User: The target is a DUF4258 domain-containing protein from the Microgenomates group, and the binder is a nanobody.

Target: MKIIYTKHAEEKLGTKEAKKFRITKSKIEIITKKPITQENLATGLVRAFGLVDEFRSLCIVYKKENGKIKIITFFPAEKGRYENKILS

Starting binder: QVQLQESGGGLVQAGGSLRLSCAASGYNFDDYLNGWYRQAPGKEREFVAAIALEDITVYADSVKGRFTISRDNAKNTVYLQMNSLKPEDTAVYYCAADDLRLFGADYWGQGTQVTVSS

Where does it sit?

Reply: Over target strands carrying L41, L45, R47, V61, K63, I72 and F75, with CDR2 reaching H8 on a nearby helix. Numbering is sequential along each chain, not an antibody scheme. None of these binders has been made or tested; all structures and outcomes are computed.

User: What do the binder mutations L to S at position 53 and V to K at 58 do to the strength of the complex?

Reply: They are predicted to weaken it greatly, so the start remains the baseline. In CDR2, binder L53 rests against target T6, H8, I72 and T73, and V58 against target L45 and K63. The variant has no reliable pose. Serine may offer too little surface, or lysine may repel target K63.

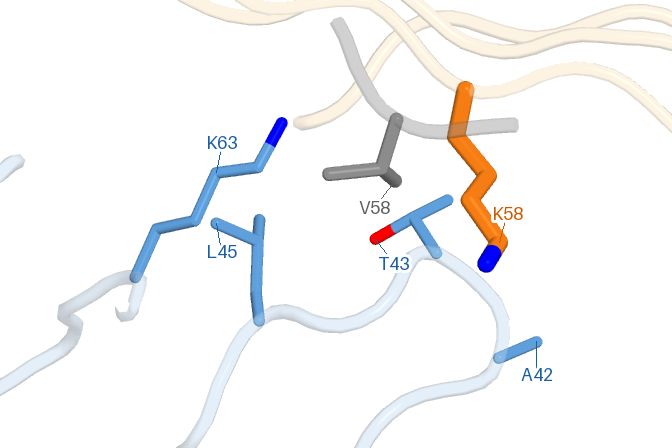
V to K at position 58 near target A42, T43, L45 and K63, with old side chains gray, new ones orange and target residues blue. Here and below, any dashes link polar atoms that lie close in one sampled model; a bond that most other predictions lack is treated as absent in the text.

User: With L to R at position 53, Y to N at 59 and G to K at 104, does the binder hold on differently?

Reply: Yes, its predicted hold improves, making this the baseline. Binder R53 trades leucine's wider contacts for packing and a hydrogen bond with target H8. Binder N59 only grazes target T43, as tyrosine did, while K104 in CDR3 brushes target K85 and S88. No single mutation can be credited.

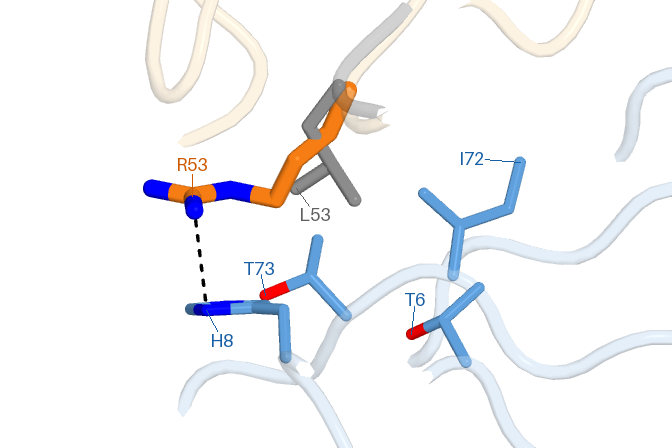
L to R at position 53, with target T6, H8, I72 and T73.

User: Give me a call on L to E at position 33 and F to P at 103: keep, cut or indifferent?

Reply: Cut; predicted binding worsens. In CDR1, binder E33 gives up target L45 and hydrogen-bonds to target A42 and T43. Binder F103 touches target R47, C59, Y82 and I86, whereas proline reaches only Y82. Binder E54 also loses its backbone bonds to target K7 and H8.

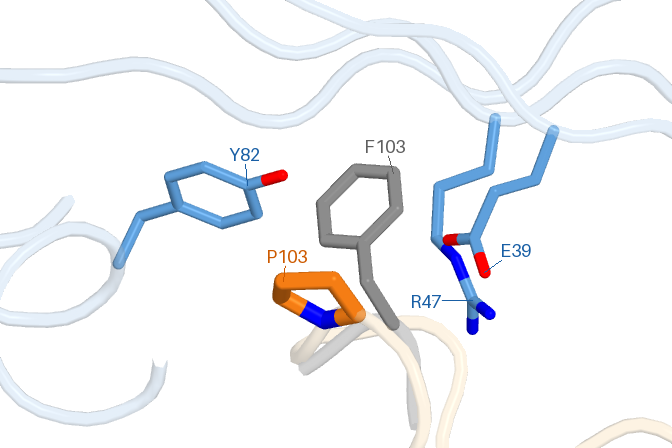
F to P at position 103, the old binder laid onto the new pose, with target E39, R47 and Y82.

User: Is binding lower or higher after I to F at position 56, L to F at 100 and L to I at 102?

Reply: Predicted binding is much lower, with no dependable pose. In the baseline, binder I56 lies against target K63, K70 and I72, L100 sits on target V61 and F75, and L102 has no steady partner. The larger rings may crowd the interface.

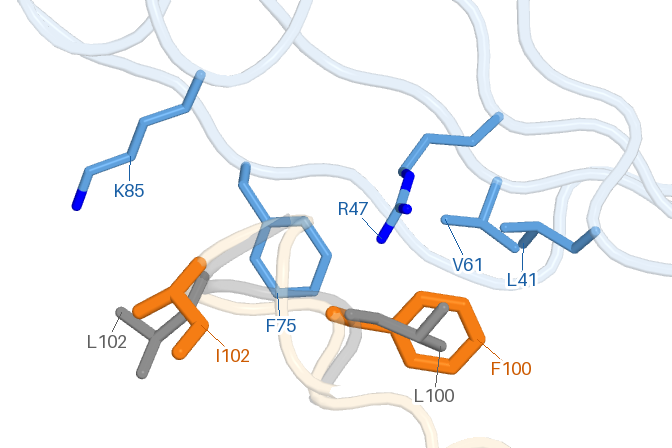
L to F at position 100 and L to I at 102, laid onto the baseline pose, with target L41, R47, V61, F75 and K85.

User: Would ordering L to E at position 33 with D to E at 98 give me a better binder?

Reply: No, a far worse one is expected, and its placement is uncertain. Binder L33 normally touches target L41 and L45, and D98 forms a salt bridge with target R47. Glutamate keeps the charge at 98, so its extra length may be awkward, though the pair hides the cause.

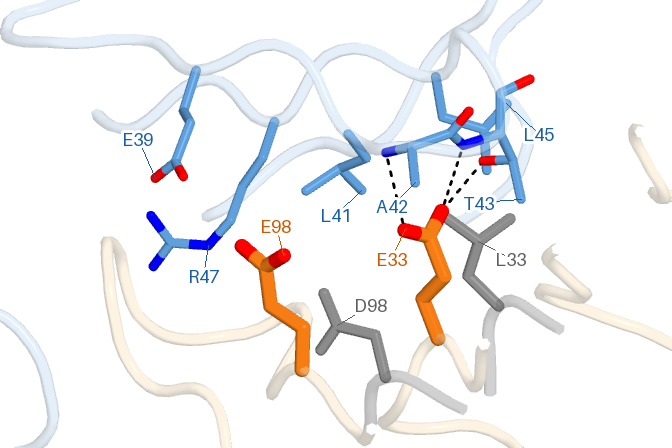
L to E at position 33 and D to E at 98, with target E39, L41, A42, T43, L45 and R47.

User: How do I to A at position 56, L to F at 100 and R to N at 101 affect the complex?

Reply: They weaken it sharply in the prediction, leaving no convincing pose. Alanine shortens the binder's reach toward target I72, and both CDR3 mutations replace residues touching target F75. Phenylalanine at 100 recurs from round 4, which makes it a suspect.

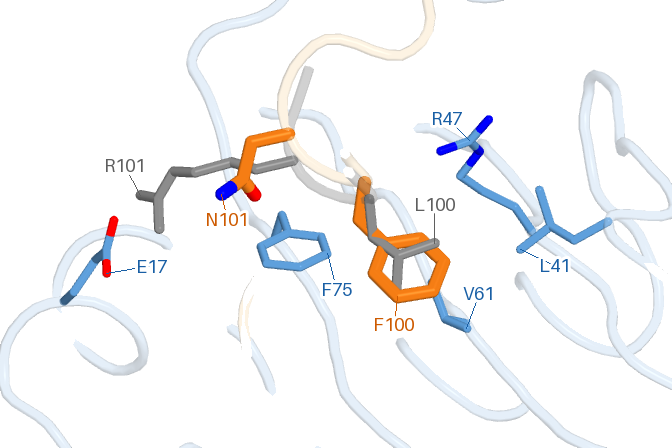
L to F at position 100 and R to N at 101, laid onto the baseline pose, with target E17, L41, R47, V61 and F75.

User: Does the hold change with L to E at position 33, R to L at 53 and V to G at 58?

Reply: Not really; it is predicted to be about the same, so the baseline stays. Binder E33 again bonds to target A42 and T43, and L53 regains target I72 and T73. Binder G58 loses target L45 and K63, but I56 picks up L45. Gains and losses may cancel.

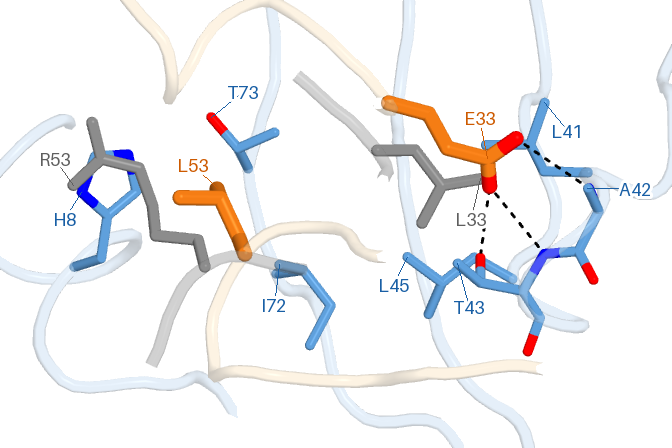
L to E at position 33 and R to L at 53, with target H8, L41, A42, T43, L45, I72 and T73.

User: Keep or cut D to N at position 31, A to V at 50 and R to L at 101?

Reply: Cut; modelled binding falls steeply and no trustworthy pose emerges. Binder D31 and R101 both lean on target F75, while A50 has no steady contact. Removing both charges around that ring may matter, or valine may need too much room.

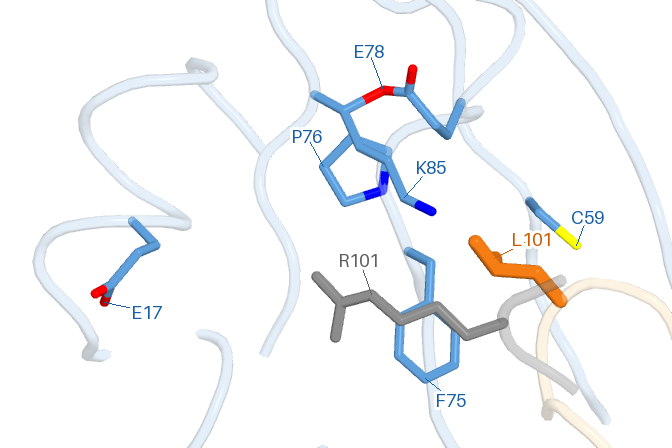
R to L at position 101, with target E17, C59, F75, P76, E78 and K85.

User: Is binding lower or higher after D to V at position 98 and F to P at 103?

Reply: It is predicted to be higher, and this becomes the baseline. Binder V98 loses the salt bridge and only skims target L41 and R47, while P103 exchanges the ring's broad contacts for target K85. The contacts don't explain the gain. Proline may stiffen CDR3 usefully, though it also appears in round 3's weaker design.

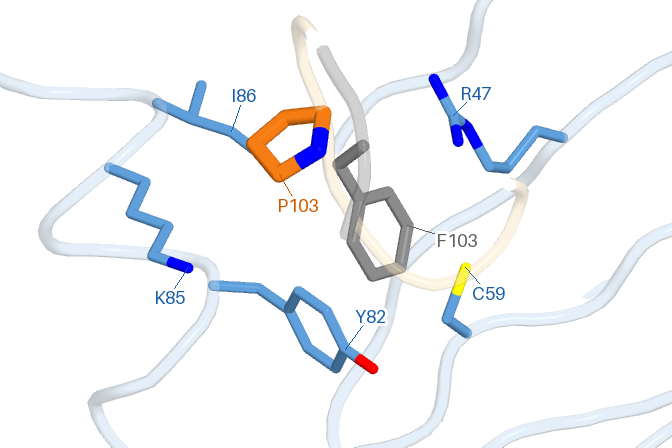
F to P at position 103, with target R47, C59, Y82, K85 and I86.

User: Would V to Y at position 58 and V to I at 98 be a better order?

Reply: No, the predicted binder is much worse, without a settled pose. Both side chains grow. Binder V98 hardly touches the target, but V58 lies against target L45 and K63, where tyrosine may be too bulky.

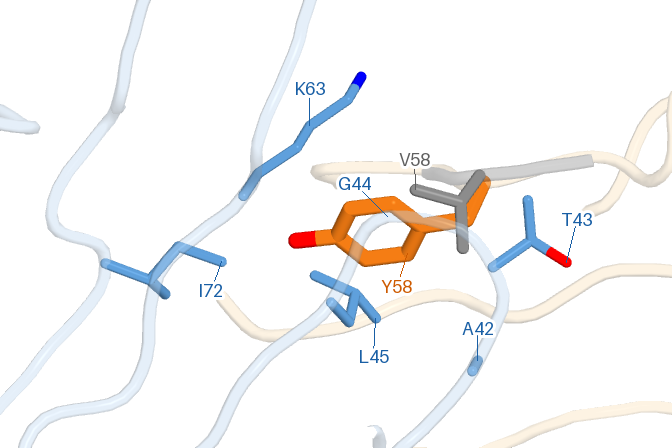
V to Y at position 58, laid onto the baseline pose, with target A42, T43, G44, L45, K63 and I72.

User: What do D to E at position 31 and L to V at 100 do to the complex's strength?

Reply: They greatly reduce its predicted strength. Binder E31 still touches target F75, and V100 keeps leucine's partners, target L41, V61 and F75. However, binder residues 99 and 100 both lose hydrogen bonds from their backbone to target R47. Valine branches close to the backbone and may distort the loop.

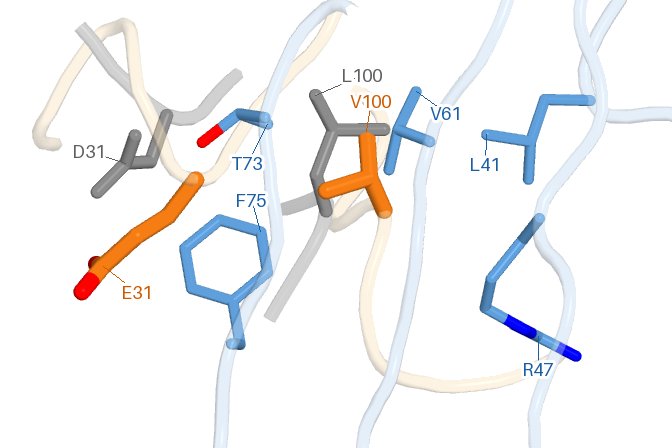
L to V at position 100 and D to E at 31, with target L41, R47, V61, T73 and F75.

User: If we swap in R to L at position 53, E to R at 54 and L to S at 100, does the hold change?

Reply: Yes, it is predicted to lose much of its hold, with no credible pose. Binder E54 bonds to the backbone of target K7 and H8, and arginine reverses its charge beside that lysine. Serine at 100 is probably too small and polar for target L41, V61 and F75.

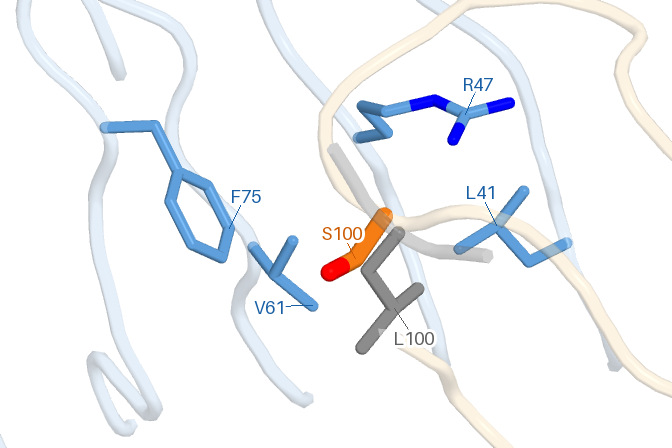
L to S at position 100, with target L41, R47, V61 and F75.

User: What is your call on V to N at position 58, L to I at 100 and R to K at 101?

Reply: Cut; computed binding is far worse. Binder N58 loses target L45 but bonds to the backbone of target T43. Binder K101 and I100 retain target F75, yet I100 misses target L41 and V61, and binder L102 loses its bond to target R47. Leucine's shape seems to matter beyond its hydrophobicity.

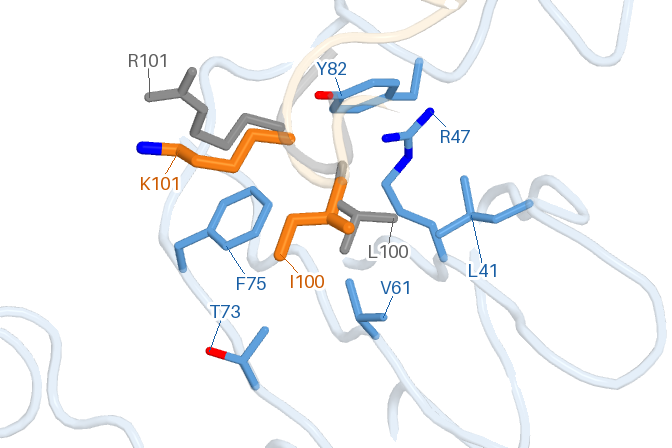
L to I at position 100 and R to K at 101, with target L41, R47, V61, T73, F75 and Y82.

User: Does binding go down or up with L to Q at position 100 and R to I at 101?

Reply: Far down in the prediction, and the pose is unreliable. Glutamine brings a polar amide to the oily patch of target L41, V61 and F75, while isoleucine replaces the long arginine that lies against F75. Either could be responsible.

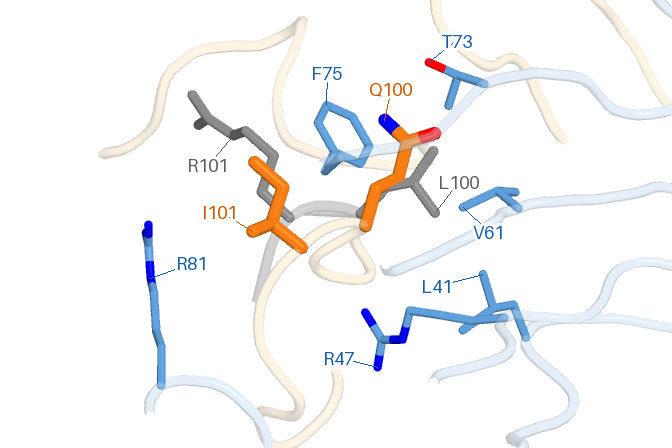
L to Q at position 100 and R to I at 101, with target L41, R47, V61, T73, F75 and R81.

User: Would ordering A to V at position 52, R to L at 53 and E to G at 54 improve my binder?

Reply: Yes, it is predicted to be better and becomes the baseline. Binder V52 grazes target L45 and I72, L53 trades the H8 hydrogen bond for packing on target H8 and I72, and G54 lets go of the target. Binder L33 also loses its contacts, but L102 gains target K85, and K104 bonds to target I86's backbone. The binder may settle closer to that helix.

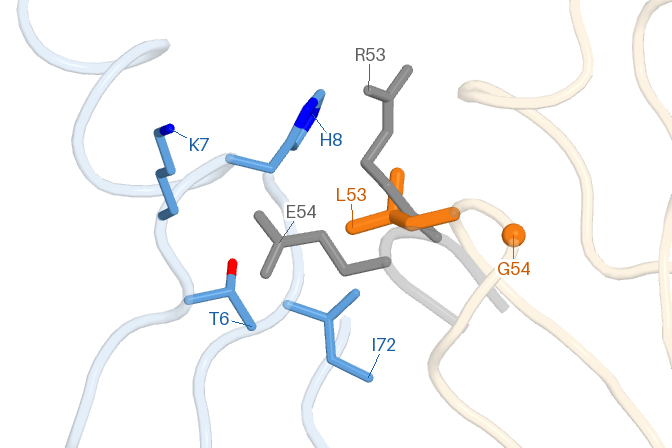
R to L at position 53 and E to G at 54, with target T6, K7, H8 and I72.

User: What do L to Q at position 53, L to F at 102 and K to I at 104 do to the complex?

Reply: They are predicted to weaken it greatly, so the baseline stands. Binder Q53 bonds to target H8 but loses I72. Binder F102 gives up target R47 and K85 for R81. Isoleucine at 104 lacks lysine's hydrogen-bonding tip and loses the backbone of target I86 and S88, which plausibly loosens CDR3.

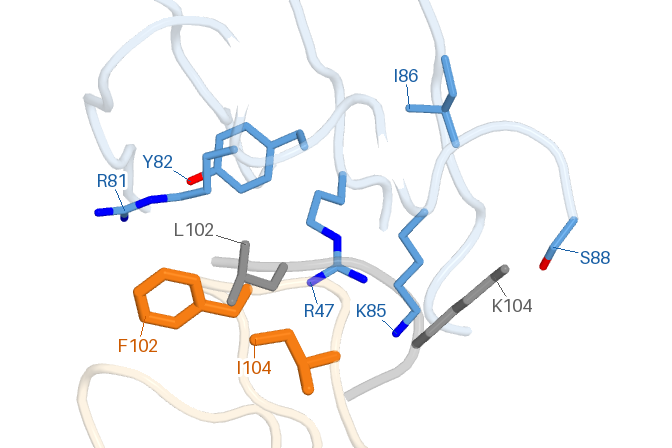
L to F at position 102 and K to I at 104, with target R47, R81, Y82, K85, I86 and S88.

User: Which design is best overall?

Reply: Round 15's, predicted to bind far better than the start, with a confidently modelled interface. It carries V52, G54, N59, V98, P103 and K104, with leucine restored at 53.

Final binder: QVQLQESGGGLVQAGGSLRLSCAASGYNFDDYLNGWYRQAPGKEREFVAAIVLGDITVNADSVKGRFTISRDNAKNTVYLQMNSLKPEDTAVYYCAAVDLRLPKADYWGQGTQVTVSS

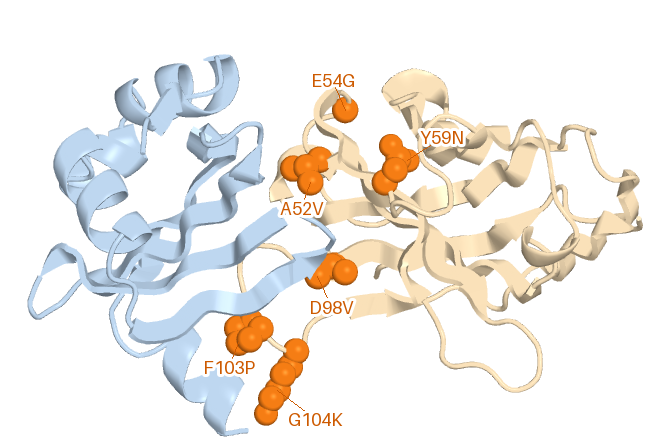
The final complex, target pale blue and binder pale orange, with side chains that differ from the start as orange spheres.

User: What does this target want from a binder?

Reply: The predictions favor a CDR3 with leucine at 100 on target V61 and F75, arginine at 101 against F75 alongside CDR1's D31, and backbone bonds from 99, 100 and 102 to target R47. Binder L102, P103 and K104 engage the helix around target K85 and I86, with lysine supplying hydrogen bonds.

Elsewhere they favor aliphatic side chains: binder L53 on target H8 and I72, I56 on I72, and V58 on L45 and K63. Arginine also serves at 53. Binder F47 covers target A42 and T43, and T57's backbone bonds to target K63.

They argue against replacing binder L100 or R101, even conservatively, and against rings at 56, 58 or 102, although every such mutation comes bundled with others. The salt bridge at binder position 98 and the hydrogen bonds at 54 appear dispensable.